Variants of a minibinder against an NADPH-dependent FMN reductase

The target was an NADPH-dependent FMN reductase from Paenibacillaceae, possibly a single domain of it, with this sequence: MSHIVIISGSPTPGSRLNGVIQRVESKWIEQGIKISHIRVSELPAEALLHANFKDEKILDALALVESASGVVIASPVYKASFTGILKAFLDLFPQTGLKGKATLPLFIGGTIAHLLSLDYALKPILSVLGSRNILGGVYAIDQWVQRLDDGGFELSEELKERLDRSAEEMAEEITWIGIRSKEKIVIS

Its binding site was mostly helical, with neighbouring loops. The starting design was a helical minibinder of 66 residues: SFEEALRRYQLRKLEFVYANLKDAVKDYKRFMEEEPGKVPPEALEAVIRMYEDAKRKIEEFIRRNS

Predicted structure:
Amino acid sequence: MSHIVIISGSPTPGSRLNGVIQRVESKWIEQGIKISHIRVSELPAEALLHANFKDEKILDALALVESASGVVIASPVYKASFTGILKAFLDLFPQTGLKGKATLPLFIGGTIAHLLSLDYALKPILSVLGSRNILGGVYAIDQWVQRLDDGGFELSEELKERLDRSAEEMAEEITWIGIRSKEKIVIS
Amino acid sequence: SFEEALRRYQLRKLEFVYANLKDAVKDYKRFMEEEPGKVPPEALEAVIRMYEDAKRKIEEFIRRNS
Repeated sequence: MSHIVIISGSPTPGSRLNGVIQRVESKWIEQGIKISHIRVSELPAEALLHANFKDEKILDALALVESASGVVIASPVYKASFTGILKAFLDLFPQTGLKGKATLPLFIGGTIAHLLSLDYALKPILSVLGSRNILGGVYAIDQWVQRLDDGGFELSEELKERLDRSAEEMAEEITWIGIRSKEKIVIS
Repeated sequence: SFEEALRRYQLRKLEFVYANLKDAVKDYKRFMEEEPGKVPPEALEAVIRMYEDAKRKIEEFIRRNS
């Protein structure tokens, strides 16, 4: 069974980032893909602050990442970059913690001026962690995600198209990773 | 066969690259219009040239292998 882990760096539970995440997640659920969530703000604050990579909950989260073929790295943009708590969690990854996985960045920010934060803040870190299959990702603007009275979100049509395409790209990549893994087992 | 699966994967990958380049050009044009002076025009021209060249090559490749 294909498995995607969604890592959210949002420090708040009501972020518009959730609308972005929900859209891609719904597509993968329709395809029968297993989804796990790591909400970094729910990890032990003392472990994040002090880089305690031996903390039991940190190890549980890292085990989810290890078991996944796809990893979503989602964050609001704070100060032209992803959030500090997301970086604190990424600092606890083993050196090759993303090797062999497809990675998908999903950012949301207040201005298009920070669209390069994907390329210059996050993607270099994913590369250092061993990801060689870093997908293009989606940079959403707050105005493309409208809060509804019921607590849901309404996305612009353009954002929906980009998210649906990114979800399909991830699904194709993890399918291919599964094929390649079976080929190695048979050959070896 | 593995070779057929690899070819289909490569074609699909190229289709995603094409779509992503189209979005990148659109986003850089928006950035230029909304925040002039933040990005040199030559950077936008370079991105557009890369998109147009890649678009032509990808469309040709897809046509030949579809």

On the target, a charged stretch held Glu158, Arg162, Arg165, Glu168, Glu169, Glu172 and Glu173. Trp176 and Ile179 lay at one end, and a nonpolar patch of Ile112, Ala113, Leu115 and Leu116 at the other. The binder's first helix ran along this surface. All structures and outcomes here were computed predictions, and none was tested by experiment.

The first variant, Asp23→Trp in the binder's first helix, left predicted binding about the same. Asp23 had formed salt bridges with target Arg162 and Arg165. Tryptophan lay against both arginines instead, and binder Asn20 lost its hydrogen bond to target Arg165. An aromatic ring can stack on arginine, which may have offset the lost charge pairing. The starting design remained the running best.

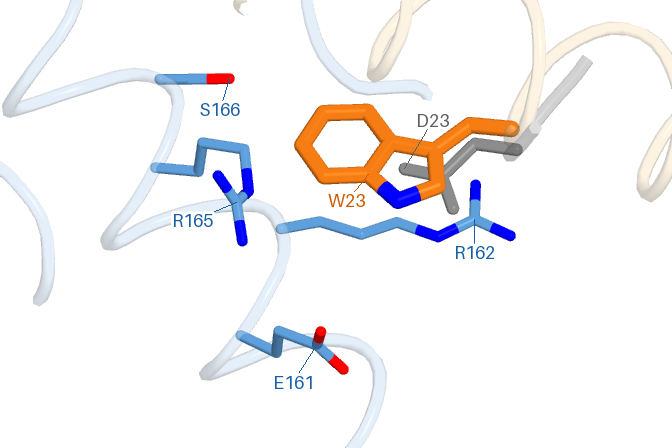
Asp23→Trp, with the old side chain in gray, the new one in orange, and target Glu161, Arg162, Arg165 and Ser166 in blue. The close-ups each come from a single predicted structure, whose polar contacts are dashed; a bond that most other predictions lack is treated as absent in the text.

Glu34→Arg, at the end of the first helix, made no appreciable difference to predicted binding and was not kept. Either side chain only grazed target Ile112, so the reversed charge apparently had no partner to attract or repel.

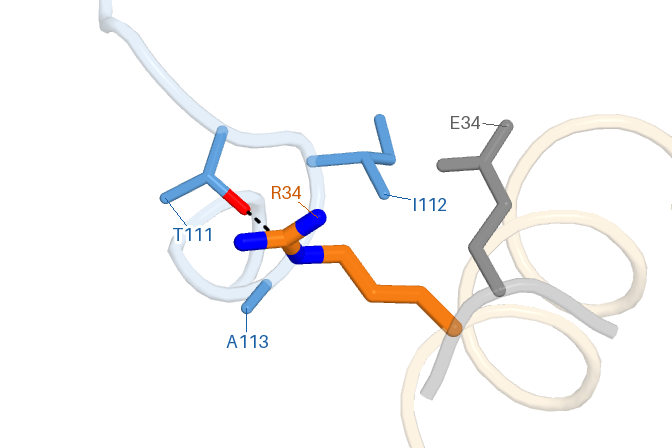
Glu34→Arg beside target Thr111, Ile112 and Ala113.

Tyr51→Trp, in the second helix, was predicted to strengthen binding. Neither ring held a consistent contact with the target in this comparison, but other contacts changed. Binder Asn20 gained a hydrogen bond to target Glu169, binder Asp27 met target Leu115, and binder Glu35 traded a hydrogen bond with target Thr111 for contact with Ala113. Binder Lys26 lost its salt bridge to target Glu158. The larger ring may have acted indirectly, by adjusting how the helices sat. This variant became the running best.

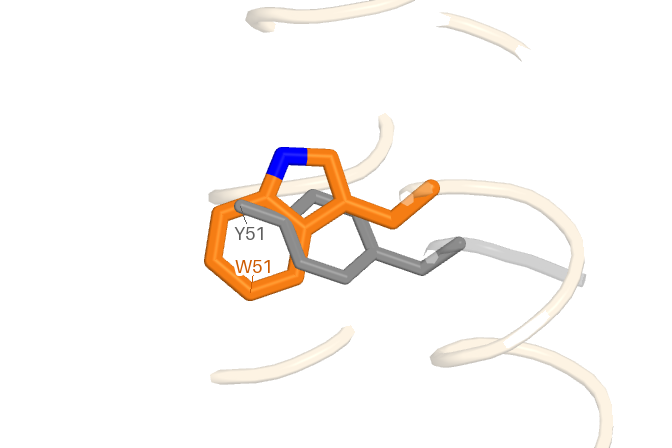
Tyr51→Trp, with no target residue near enough to draw.

With Phe31→Ala, late in the first helix, predicted binding was stronger. Phenylalanine had rested on target Ile112 and Ala113, whereas alanine only brushed Ile112. The salt bridge from binder Lys26 to target Glu158 returned, while that from binder Lys13 to target Glu173 disappeared, as did the recently gained contacts with target Leu115 and Ala113. Possibly a bulky ring crowded this target loop and a methyl group let the helix settle. The edit was carried forward with Tyr51→Trp.

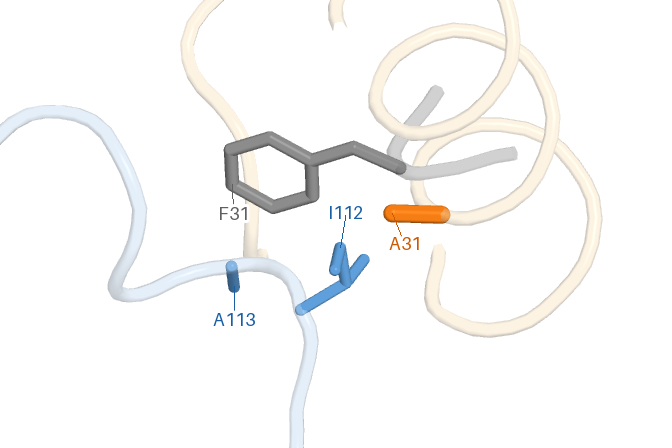
Phe31→Ala next to target Ile112 and Ala113.

Arg7→Ile, early in the first helix, weakened predicted binding and was dropped. Neither residue engaged the target steadily, so the contacts did not explain the result. Losing a positive charge near an acidic part of the target was one possible cause.

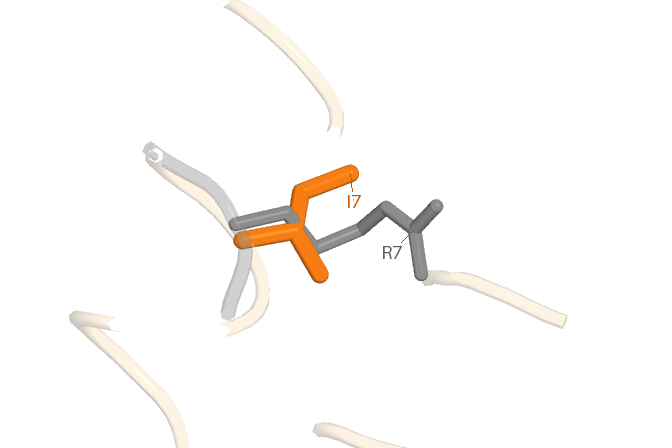
Arg7→Ile, with no target residue within drawing distance.

For Asn20→Phe, midway along the first helix, predicted binding was essentially unchanged. Asparagine's hydrogen bond to target Arg165 gave way to contact between the ring and target Gly136 and Gly137. Glycines leave backbone exposed for a flat ring to rest on, and the exchange seemed roughly even. The running best kept Asn20.

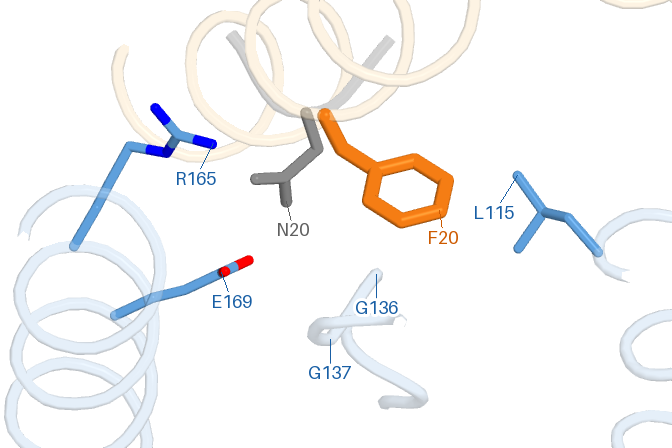
Asn20→Phe among target Leu115, Gly136, Gly137, Arg165 and Glu169.

Lys13→His, also in the first helix, was predicted to weaken binding. In the running best, lysine made only glancing contact with target Asn133 and Glu173, and histidine formed a hydrogen bond to Glu173. Elsewhere, binder Tyr9 lost contact with target Glu172 and binder Glu35 regained target Ala113. Histidine is mostly uncharged at neutral pH, so its hydrogen bond may have been worth less than lysine's attraction to the surrounding glutamates. Lys13 stayed.

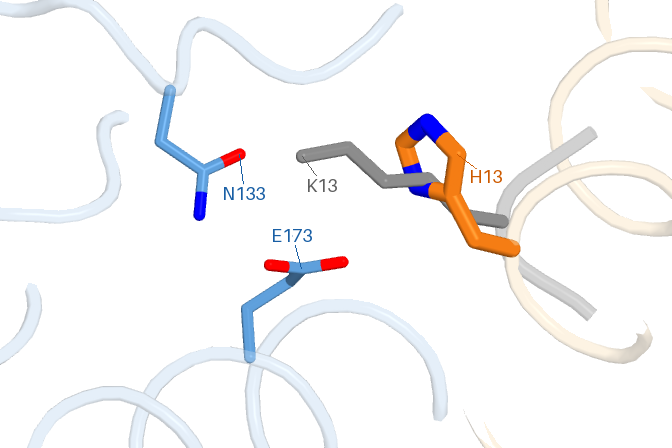
Lys13→His near target Asn133 and Glu173.

Predicted binding was weaker with Phe16→Arg, at the centre of the first helix. The phenyl ring had lain across target Arg165, Glu168 and Glu169. Arginine kept contact with Glu169 and added a salt bridge to target Glu172, but binder Ala19 and Asn20 both let go of target Arg165. Long charged side chains have nonpolar stems, and covering these was probably worth more than the new charge pair. The edit was set aside.

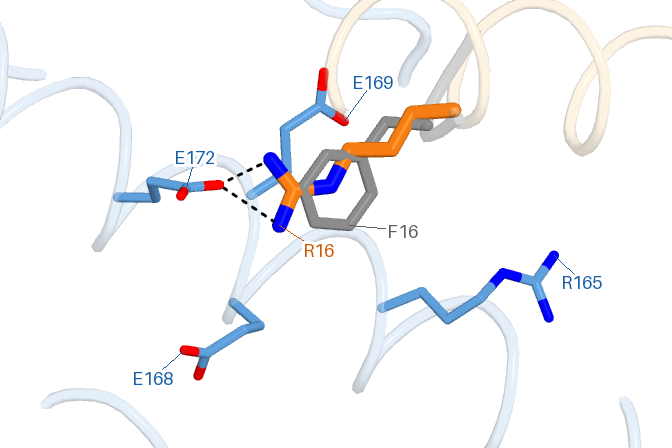
Phe16→Arg facing target Arg165, Glu168, Glu169 and Glu172.

Tyr18→Glu, in the first helix, was predicted to strengthen binding greatly. Neither residue had a lasting contact with the target. Near the binder's N-terminus, however, Phe2 gained contact with target Ile179 and Glu183, and binder Ala5 also reached Ile179. Binder Tyr9, Asn20 and Asp27 lost their respective contacts with target Glu172, Arg165 and Ile112. The helix may have seated its N-terminal end more closely, though the contacts did not readily explain so large a gain. The running best now carried Tyr18→Glu/Phe31→Ala/Tyr51→Trp.

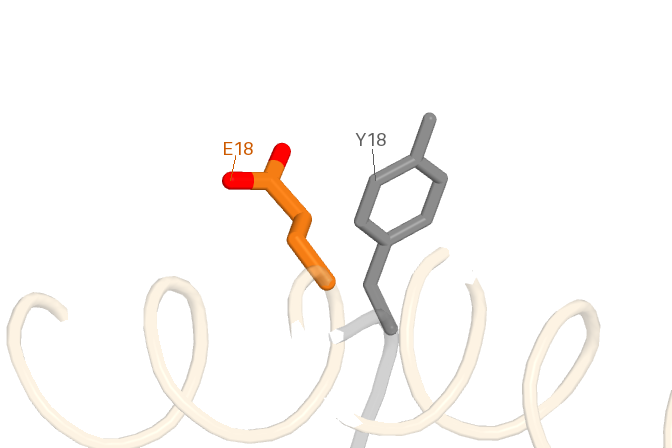
Tyr18→Glu, with no target residue close enough to appear.

Ala43→Ser, in the second helix, had little effect on predicted binding and was not adopted. Alanine had sat against target Tyr120, while serine only skimmed Tyr120 and Leu116. This small nonpolar contact apparently could loosen at little cost.

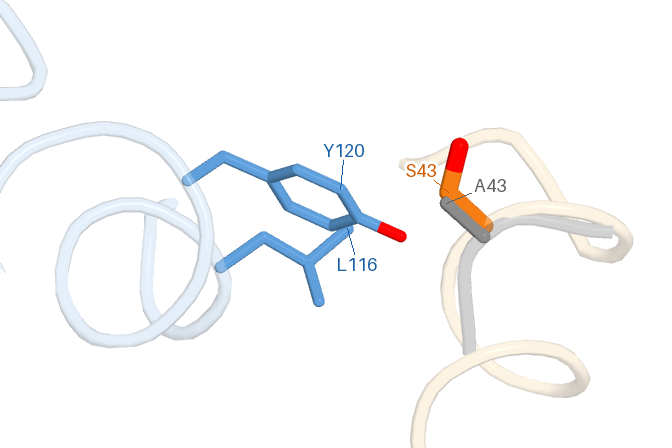
Ala43→Ser beside target Leu116 and Tyr120.

Ala31→Tyr made predicted binding far weaker. Alanine had by now nestled against target Ile112. Tyrosine reached target Ile112, Ala113 and Leu116 and hydrogen-bonded to the backbone of Ala113, and binder Lys13 and Tyr28 gained contacts too. Yet binder Arg30 and Glu35 came away from Ile112, and Glu35 lost its hydrogen bond to target Thr111. Alanine had now outperformed both aromatic residues here, suggesting that a ring made its own contacts at its neighbours' expense. Ala31 was retained.

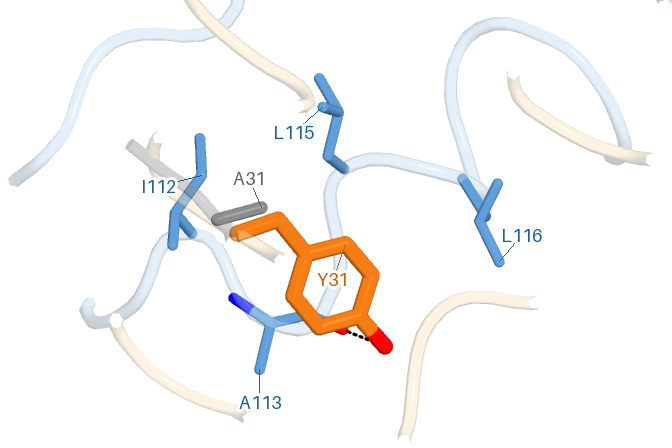
Ala31→Tyr with target Ile112, Ala113, Leu115 and Leu116.

With Arg12→Pro, inside the first helix, predicted binding was much weaker. Arginine's salt bridges to target Glu168 and Glu172 vanished, and proline scarcely reached target Glu173. The binder shifted: its Phe2 left target Trp176, Ile179 and Glu183, while its Arg7 met target Trp176 and Arg180. Proline cannot donate a helix's backbone hydrogen bond, so distortion probably compounded the lost charge, though this variant could not separate the two. The running best stood.

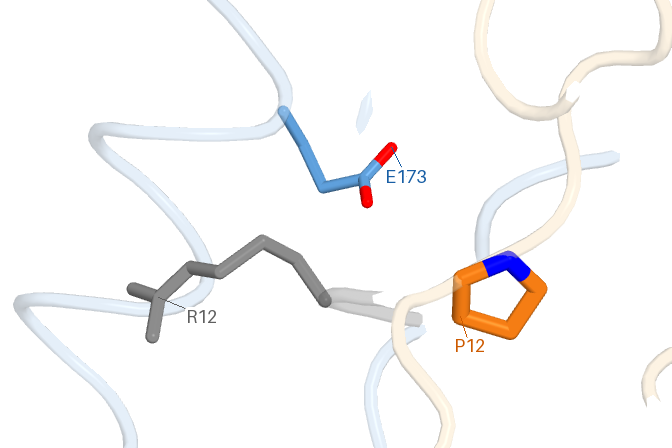
Arg12→Pro near target Glu173, with the old binder overlaid on the new pose.

Phe16→Asn was predicted to weaken binding. Where the ring had spanned target Arg165, Glu168, Glu169 and Glu172, asparagine touched only Glu169. The binder moved, gaining some contacts elsewhere but losing the salt bridges from its Arg8 to target Glu172 and its Arg12 to target Glu168. Both a long and a short polar replacement had fared worse, which pointed to the broad ring as a support for the helix. Phe16 was kept.

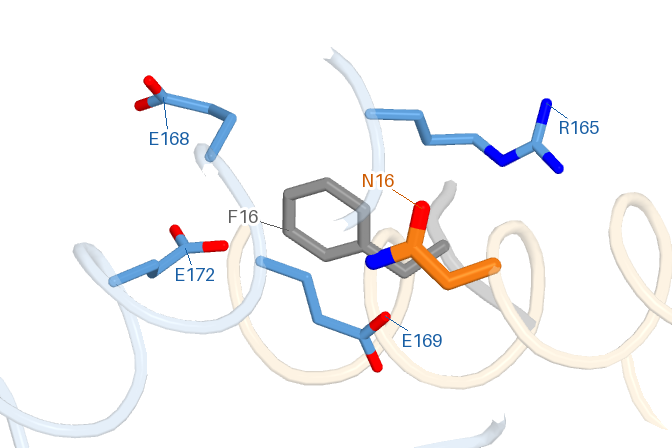
Phe16→Asn facing target Arg165, Glu168, Glu169 and Glu172.

Ala19→Gly, in the first helix, left predicted binding about level. The methyl group's contact with target Arg165 was replaced by a backbone hydrogen bond to the same residue, and binder Arg8 lost its salt bridge to target Glu172. These changes may have cancelled out. The edit was not carried forward.

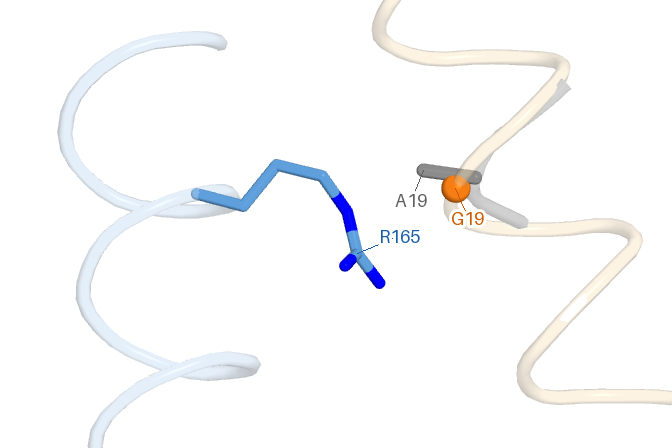
Ala19→Gly next to target Arg165.

After Phe2→Leu, at the start of the first helix, predicted binding was much as before. Phenylalanine had touched target Trp176, Ile179 and Glu183. Leucine kept only Glu183, and binder Ala5 lost Ile179. The ring's extra reach seemed dispensable, which also cast doubt on these contacts as the source of the gain from Tyr18→Glu. The running best kept Phe2.

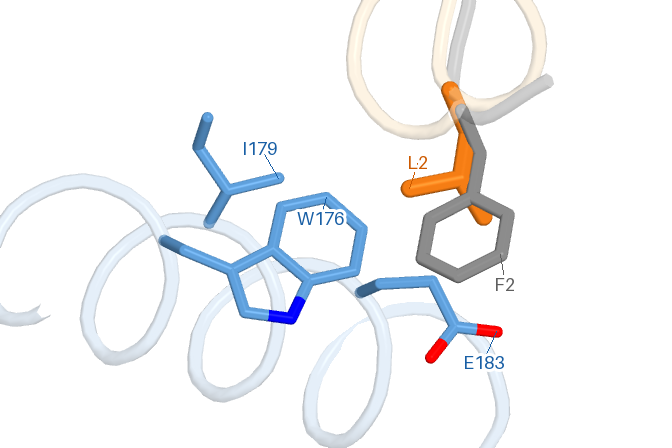
Phe2→Leu with target Trp176, Ile179 and Glu183.

The best design overall was Tyr18→Glu/Phe31→Ala/Tyr51→Trp, with a confidently modelled interface and far stronger predicted binding than the start. Its sequence was: SFEEALRRYQLRKLEFVEANLKDAVKDYKRAMEEEPGKVPPEALEAVIRMWEDAKRKIEEFIRRNS

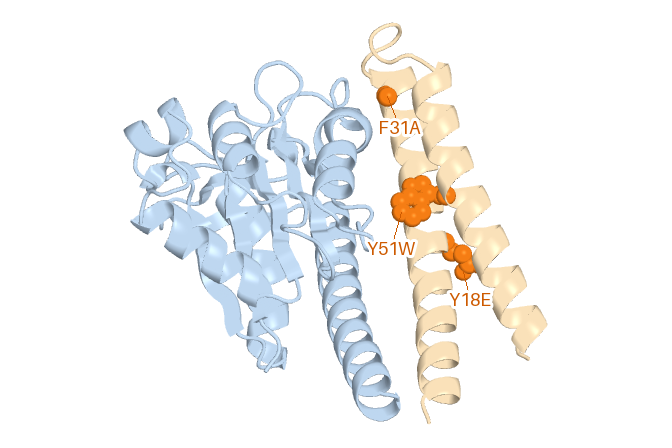
The whole final complex, with the target in pale blue, the binder in pale orange and the side chains that differ from the start as orange spheres.

The predictions favored an unbroken first helix whose charges complemented the target's. Binder Arg8, Arg12 and Lys13 faced the target's Glu168, Glu169, Glu172 and Glu173. Farther along, binder Asp23 and Asp27 paired with the target's arginines, and binder Lys26 and Arg30 with target Glu158, although tryptophan served about as well at position 23. Between these groups, the ring of binder Phe16 covered the stems of charged target residues. Binder Leu6 and Tyr9 lay against target Trp176, and binder Val39 and Leu44 against target Leu115 and Leu116, though no edit tested those four positions.

The predictions also favored a small side chain at binder position 31, tryptophan over tyrosine at 51, which in the final model rested on target Gly136, and glutamate over tyrosine at 18, despite its lack of direct contact. Binder positions 2, 19, 20, 34 and 43 tolerated the replacements tried. The changes to avoid, by these predictions, were an aromatic ring at 31, a polar residue at 16, proline at 12, and the exchange of a positive charge for isoleucine at 7 or histidine at 13.